# Substitutions in an antibody Fv against a DUF2922 domain-containing protein

The target is a DUF2922 domain-containing protein from Anaerococcus porci: MENRKLKLGFKDDFNKSKTISVDYPKVDLNNQEIRTAMDKIIESKVIETKDGKISKVDKAYIERVSRDEINVNEII

The starting Fv, numbered sequentially along each chain: VH: EVQLQQSGAELVKPGASVKLSCKASGYTFTFNTMYWVKQRPGQGPEWIGEILIVINDKKFNEKFKSKATLTVDKSSSTAYIQLSSLTSEDSAVYYCSSEKPGVRRRRFFSYWGQGTTLTVSS VL: DVVMTQTPKFLLVSAGDRVTITCKASQSVSNKLAWYQQKPGQSPKLLIYYATNRYTGVPDRFTGSGYGTDFTFTISAVQAEDLAVYFCQQSNSLPLTFGGGTKLEIK

Co-folded model of the target and the binder:
């Protein structure tokens, strides 16, 4: 099974990073919608690092995680 | 096509609470802000508040801060406003609205729901 | 709060007339000013954003101008379908505030 999340990466004025995970239900990603959402998050001044408020967009990416279960409960 | 479909008219007694809904379609709900506006007959609209959905950040007009509660359900693309301790002053049309998706400009209301009429009868 | 003072409150005009509506802000709102049209029984519609920019599908007869505190909305030649209430709204600072509205009627 593959789980995916949208990751939104930001930096503060001291170049320290902050990443927000978003459960994104739609498969179609519009990069302009994502960029404008990131700009709005910065403008809200709610999200901060330990050194200050985020101030710039860094990157956005899809993180995909899959697991292949190994059966360790069968012993011969 | 962007659509904001609001719940039907409500007739309630003073002192009660009511929860109004606004279902969004035609754009990515999570990446936008939902705005709520009150309009009494013959008066200009009043901004109640907003929710930046992606981070659940809420801002309120101080006049409505103790009156209104804003929530969202991301899975159904639905925003809610709950109005408490209702009085006749709360009788109005309530609109949800949003800005055009994918643009930087904020707080210009490109899309409006059809409005929900709330009547508080004494 | 930024108070938006809108004048006049009422206009009765003939088709083809030029209409001018003003909004004055109690403090500068830069260019962050919108104009809306609300026809009877309908939701508002965005006509002008950033003081001067027509929203998609808005006819050329609707124009906006101004910056800072003094803003003007003009309909160059009024048509019967323009019967509505018109509002300004500032988006520069919270709380967002609207003008009281101008009711436009056509003879």
């Amino acid at each position: 099974m593959e789980n995916r999340k949208l990751k939104l990466g930001f930096k503060d004025d001291f170049n320290k990073s902050k990443t927000i995970s978003v459960d994104y239900p739609k498969v179609d990603l519009n990069n302009q919608e994502i960029r404008t959402a990131m700009d709005k998050i910065i403008e809200s001044k709610v999200i901060e690092t330990k050194d200050g408020k985020i101030s710039k967009v860094d990157k956005a990416y899809i993180e995909r995680v899959s697991r292949d279960e190994i059966n360790v409960n069968e012993i011969i | 096509e962007v659509q904001l479909q609001q719940s039907g008219a409500e007739l309630v007694k003073p002192g009660a609470s009511v929860k109004l809904s606004c279902k969004a379609s035609g754009y990515t709900f999570t990446f936008n802000t939902m705005y709520w506006v009150k309009q009494r007959p013959g008066q200009g609209p009043e901004w109640i508040g907003e929710i930046l959905i992606v981070i659940n950040d809420k801002k309120f007009n101080e006049k409505f801060k103790s009156k209104a509660t804003l929530t969202v359900d991301k899975s159904s693309s639905t925003a809610y406003i709950q109005l408490s301790s209702l009085t006749s002053e709360d009788s109005a049309v309530y609109y949800c609205s949003s800005e055009k998706p994918g643009v930087r400009r904020r707080r210009f209301f490109s899309y409006w729901g059809q409005g929900t009429t709330l009547t508080v009868s004494s | 709060d930024v108070v938006m003072t809108q004048t006049p409150k009422f206009l009765l005009v003939s088709a083809g007339d030029r209409v001018t509506i003003t909004c004055k802000a109690s403090q500068s709102v830069s260019n962050k000013l919108a104009w809306y049209q609300q026809k009877p029984g309908q939701s508002p519609k965005l006509l002008i954003y950033y003081a001067t920019n027509r929203y998609t599908g808005v006819p050329d007869r609707f124009t906006g101008s101004g910056y800072g505190t003094d803003f003007t909305f003009t309909i160059s030649a009024v048509q019967a379908e323009d019967l509505a209430v018109y509002f300004c709204q500032q988006s520069n600072s919270l709380p967002l505030t609207f003008g009281g509205g101008t009711k436009l009627e056509i003879k």

All structures and outcomes here are computed predictions, and none has been tested experimentally.

## Heavy-chain D57R/G102S

It seems from the prediction that D57R/G102S, placed in the starting template, is unfavorable to binding. In the template, heavy-chain D57 in CDR-H2 rests against target V46, and G102 in CDR-H3 grazes Q32, E33 and T36 on the target's helix. The variant cannot be placed reliably, so I cannot say whether the reversed charge or the loss of glycine matters more. Both are dropped.

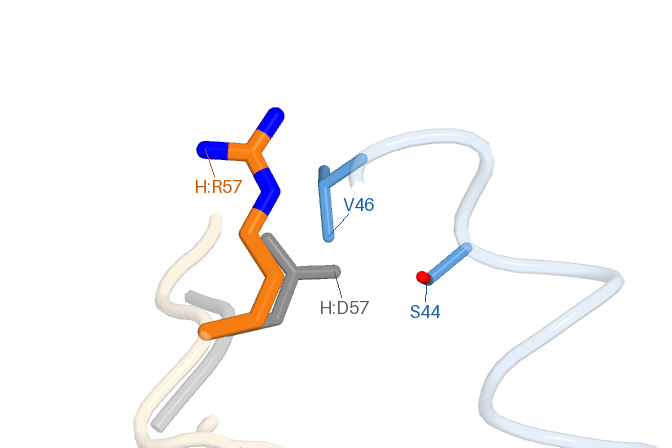
Heavy-chain D57R near target S44 and V46, with the old side chain gray, the new one orange and target residues blue. Here and below, any dashes link polar atoms that lie close in one sampled model; the discussion ignores those that don't recur across predictions.

## Heavy-chain K59Y

K59Y is expected to lower affinity for the target. Heavy-chain K59, in CDR-H2, only brushes target S44, and the tyrosine variant has no dependable docking geometry. So faint a contact does not explain the loss. Lysine stays.

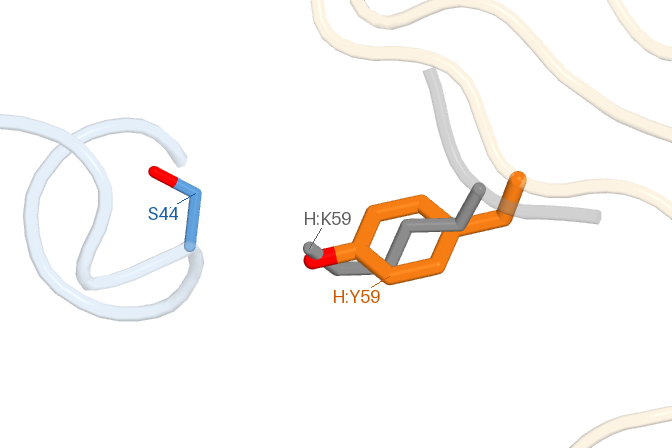
Heavy-chain K59Y beside target S44.

## Heavy-chain F31M/I55R

Under F31M/I55R, the modelled interface becomes much weaker. Heavy-chain F31 in CDR-H1 sits against target L6, I34 and A37, while I55 in CDR-H2 meets target I41 and I47. No trustworthy complex emerges for the variant. Trading a rigid ring for a flexible chain, or bringing a charge up to isoleucines, could each spoil this hydrophobic packing. Neither is kept.

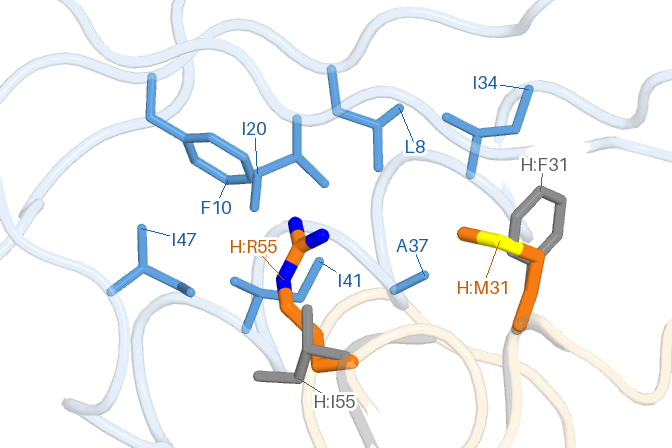
Heavy-chain F31M/I55R laid onto the template's pose, with target L8, I34, A37, I41 and I47 among the residues drawn.

## Heavy-chain T28Y/E99T

For T28Y/E99T, the computed verdict is a badly impaired binder. The template's heavy-chain T28, in CDR-H1, hydrogen-bonds to target E33, and its E99, in CDR-H3, forms a salt bridge with target K40. The variant's placement is uncertain. Threonine cannot supply that charge pair, and tyrosine may fit poorly, but their effects cannot be separated. The template stands.

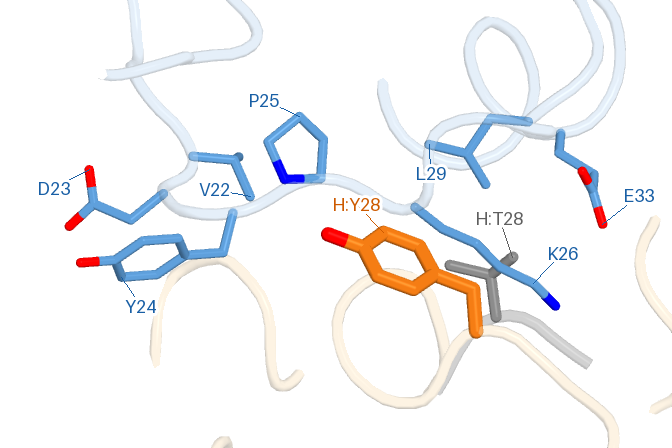
Heavy-chain T28Y with nearby target residues, including Y24, L29 and E33.

## Heavy-chain L52G

The binder bearing L52G is predicted to stick far less well than the template. Heavy-chain L52, in CDR-H2, lies against K40 and I41 of the target helix, and with glycine there is no convincing pose. Removing the side chain probably leaves a hydrophobic gap and may also loosen the loop. Leucine is retained.

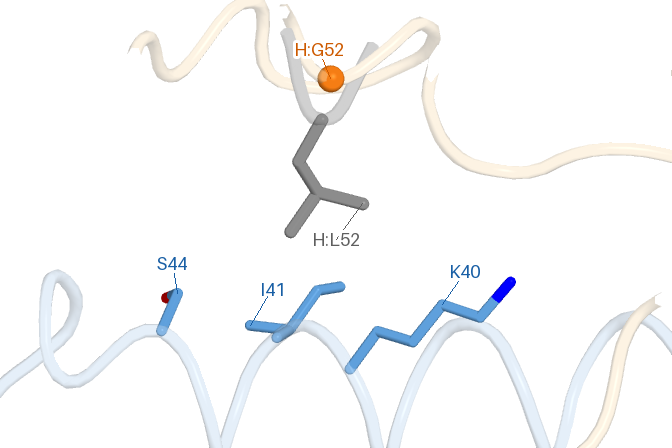
Heavy-chain L52G laid onto the template's pose, beside target K40, I41 and S44.

## Heavy-chain R105L

Once R105L is made, the predicted interaction is strengthened. Neither arginine nor leucine at this CDR-H3 position touches the target consistently. Elsewhere, heavy-chain F31 gains a backbone hydrogen bond to target K40, and heavy-chain I55 loses target I47. The benefit is presumably indirect, perhaps from thinning a run of arginines and changing how the loop settles. This variant becomes the template.

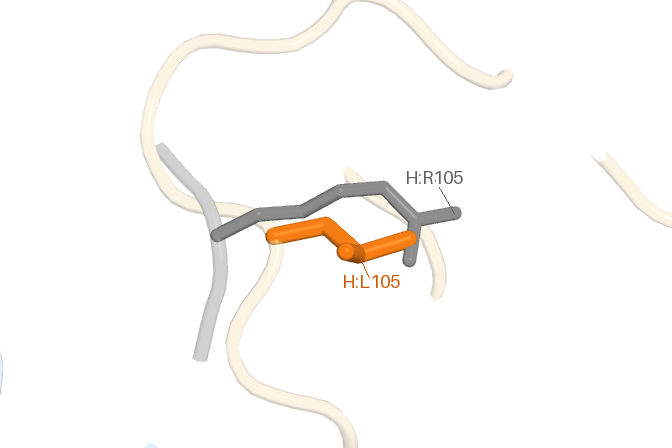
Heavy-chain R105L, with no target residue close enough to be drawn.

## Heavy-chain T28H/D57L

In the model, T28H/D57L seems favorable to binding. Heavy-chain H28 keeps threonine's side-chain and backbone hydrogen bonds to target E33, and its ring adds packing against target N30 and E33. Heavy-chain L57 meets target V46 as aspartate did, now with a nonpolar surface.

Heavy-chain T33 also gains a hydrogen bond to target K40, while heavy-chain F31 gives up its backbone bond to that lysine and a contact with target L29. Either substitution could account for the gain, and both are carried forward.

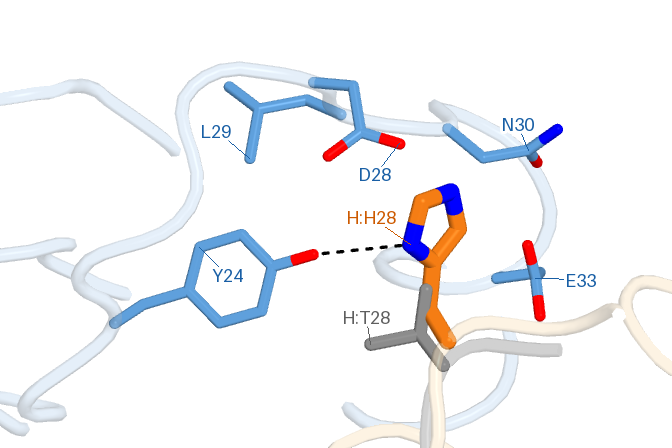
Heavy-chain T28H among target Y24, D28, L29, N30 and E33.

## Heavy-chain T30I/T33V

T30I/T33V is expected to raise affinity. Both are CDR-H1 threonines replaced by β-branched hydrophobic residues. Heavy-chain T30 touched target Y24, and isoleucine keeps that contact while reaching V22 on the target's strand. Heavy-chain V33 exchanges the hydrogen bond to target K40 for packing, which lysine's long aliphatic stem can accommodate. I infer that the added nonpolar contact outweighs the lost bond, though neither substitution is tested alone. Both join the template.

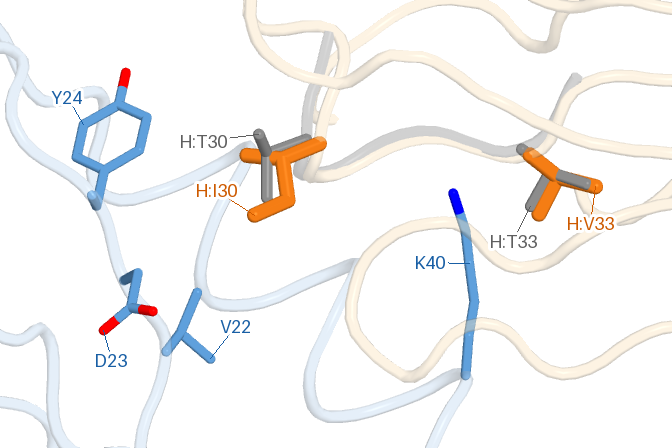
Heavy-chain T30I/T33V with target V22, D23, Y24 and K40.

## Heavy-chain Y27W/G102L

With Y27W/G102L, the computed interface becomes far weaker. Heavy-chain Y27, in CDR-H1, skims target E33, whereas tryptophan makes no lasting contact. Heavy-chain L102 still only grazes target Q32 and T36 and no longer reaches E33.

The neighbors shift as well. Heavy-chain H28 loses a hydrogen bond to target Y24 and its backbone bond to target E33, and heavy-chain I30 comes off Y24. Heavy-chain F31 gains target L29, and heavy-chain P101 a backbone bond to target T36, apparently without compensating. The extra bulk may unseat CDR-H1, and the pair is discarded.

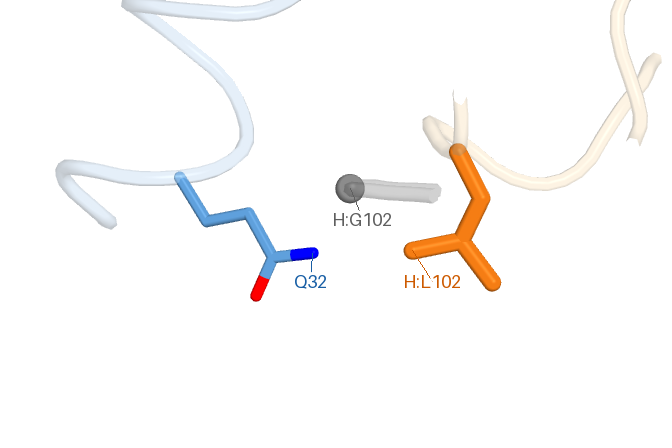
Heavy-chain G102L near target Q32, with the template laid onto the variant's pose.

## Heavy-chain V54Y

The predicted verdict on V54Y is a severely impaired binder. Heavy-chain V54, in CDR-H2, fits between V22 on the target's strand and I41 on its helix. With tyrosine the complex is poorly defined, most likely because the ring is too large for that space. Valine stays.

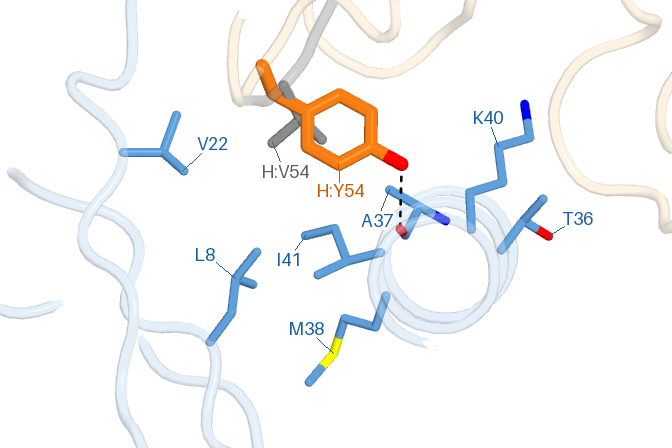
Heavy-chain V54Y with surrounding target residues, including L8, V22, A37 and I41.

## Heavy-chain Y27F/F31P

The Fv bearing Y27F/F31P is modelled as holding the target much worse than the template does. Heavy-chain F31 spans target L6, Y24, E33, I34 and A37, but proline merely skims E33 and A37. Heavy-chain F27 loses tyrosine's light touch on target E33.

Heavy-chain H28 picks up target L29 but loses its backbone bond to E33, and heavy-chain R106 comes close to the like charge of target K40. Loss of the ring at position 31 is the likeliest cause, and the template is unchanged.

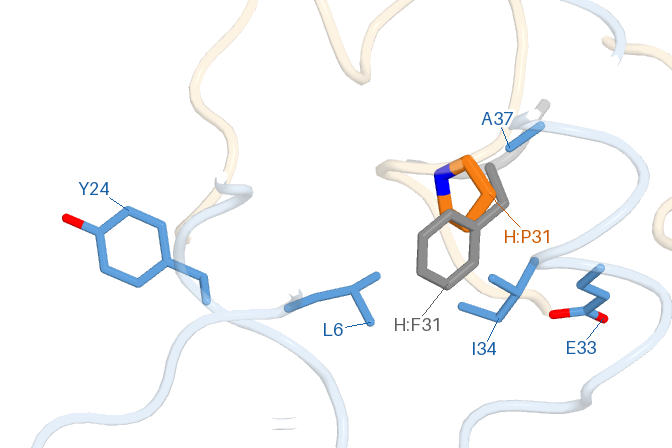
Heavy-chain F31P against target L6, Y24, E33, I34 and A37.

## Heavy-chain L52R/P101D

Once L52R/P101D is made, the predicted interaction is severely undermined. Heavy-chain L52 normally contacts target K40 and I41, and P101 in CDR-H3 leans on target E33. The variant finds no reliable pose. Each substitution would put a charge beside a like one, arginine by the lysine and aspartate by the glutamate, so either could be responsible. Both are dropped.

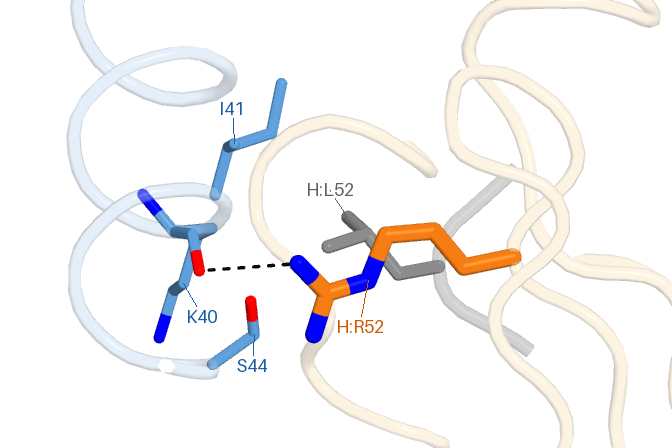
Heavy-chain L52R near target K40, I41 and S44.

## Heavy-chain H28N

H28N appears inconsequential for predicted binding. In the current template, heavy-chain H28 hydrogen-bonds to target Y24, D28 and E33 and lies against the last two. Asparagine keeps only the interactions with E33, including the backbone bond, and heavy-chain I30 slips off target V22. This suggests that E33 is the partner that matters here and histidine's wider reach is dispensable. Histidine remains in the template.

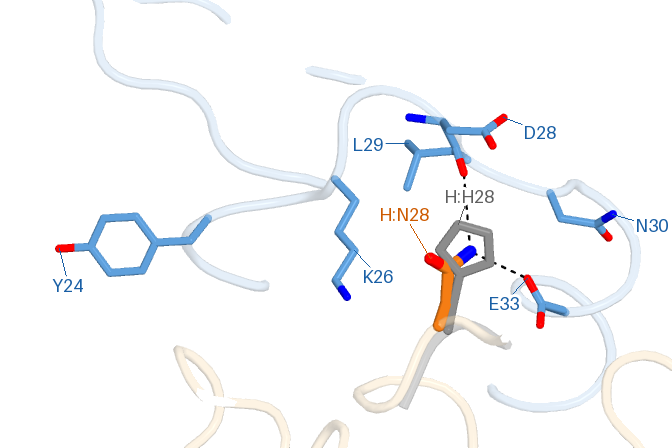
Heavy-chain H28N with nearby target residues, including Y24, D28 and E33.

## Heavy-chain E99K

E99K is expected to lower affinity sharply. It replaces the heavy-chain glutamate that pairs with target K40 by another lysine, and no credible complex results. Attraction presumably turns into repulsion. Together with the earlier variant containing E99T, this argues for an acid here, and glutamate is kept.

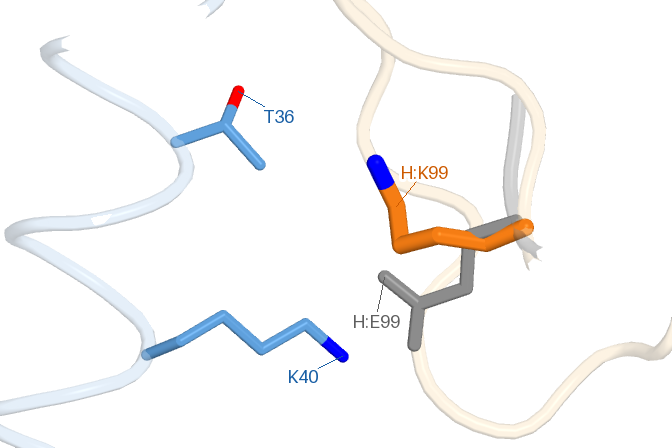
Heavy-chain E99K near target T36 and K40.

## Heavy-chain Y27F/L57D

Under Y27F/L57D, the modelled interface becomes neither stronger nor weaker. Heavy-chain F27 skims target E33 just as tyrosine does, and the restored heavy-chain D57 still rests on target V46. Unless the two effects cancel, neither the hydroxyl at 27 nor the leucine at 57 contributes much. That points toward F31P as the damaging half of Y27F/F31P. The template is retained.

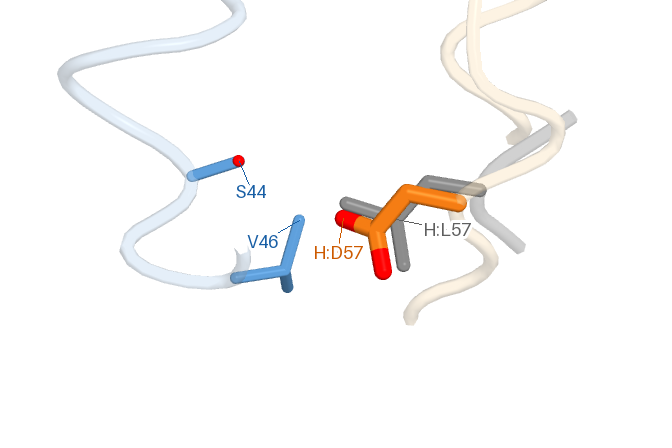
Heavy-chain L57D beside target S44 and V46.

## Heavy-chain I55L/G102M

For I55L/G102M, the computed verdict is a much poorer binder. Heavy-chain L55 keeps isoleucine's contact with target I41 and adds I47. Heavy-chain M102 presses against target N30, Q32 and E33, where glycine only grazed the helix. These richer contacts do not explain the loss. CDR-H3 may need glycine's small size or backbone freedom, but position 102 is never changed alone. Neither substitution is adopted.

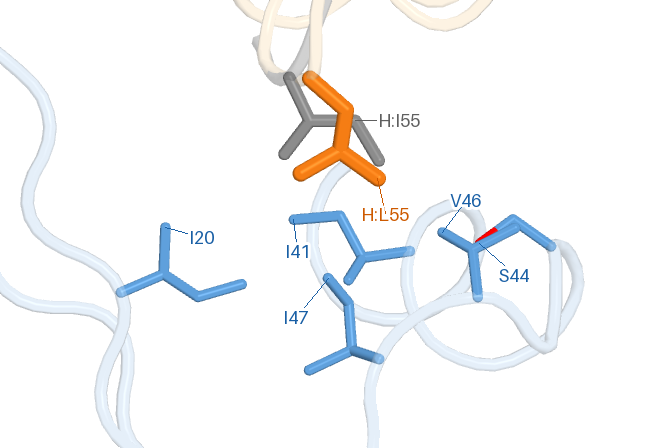
Heavy-chain I55L with target I20, I41, S44, V46 and I47.

## The resulting design

The best design carries heavy-chain T28H/T30I/T33V/D57L/R105L on an unchanged light chain. It is predicted to bind far better than the starting Fv, with moderate confidence in the modelled interface.

Its sequence is: VH: EVQLQQSGAELVKPGASVKLSCKASGYHFIFNVMYWVKQRPGQGPEWIGEILIVINLKKFNEKFKSKATLTVDKSSSTAYIQLSSLTSEDSAVYYCSSEKPGVRLRRFFSYWGQGTTLTVSS VL: DVVMTQTPKFLLVSAGDRVTITCKASQSVSNKLAWYQQKPGQSPKLLIYYATNRYTGVPDRFTGSGYGTDFTFTISAVQAEDLAVYFCQQSNSLPLTFGGGTKLEIK

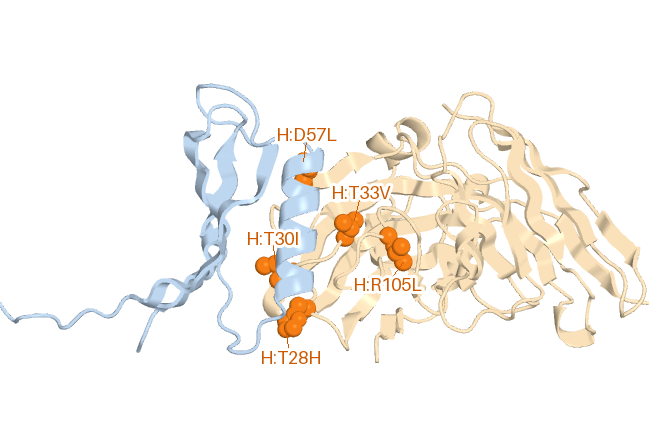
The whole final complex, with the target pale blue, the binder pale orange and side chains that differ from the start as orange spheres.

## What this target wants from a binder

The predictions favor a heavy-chain interface built on closely fitted hydrophobic residues. Heavy-chain F31 supplies an aromatic ring for the patch around target L6, Y24, I34 and A37. Heavy-chain L52, V54 and I55 gather aliphatic side chains around target I41, with a compact one preferred at 54. Heavy-chain I30 and V33, favored as a pair, extend the packing to target V22, Y24 and K40.

The polar positions should complement the target's helix. The models favor an acid at heavy-chain 99 for target K40, and a hydrogen-bonding residue at heavy-chain 28 for target E33, where histidine and asparagine serve about equally. Heavy-chain R104 and R106 form salt bridges with target D39 and E43, although their importance is untested and R104 also lies near target R35. Leucine is preferred to arginine at heavy-chain 105, away from the target, and heavy-chain 57 appears to accept leucine or aspartate.

On the heavy chain, the predictions discourage removing the side chain at 52, tyrosine at 54 or 59, and a positive charge at 99. From paired substitutions only, they also caution against losing the ring at 31, arginine at 52, 55 or 57, and replacing G102 or P101.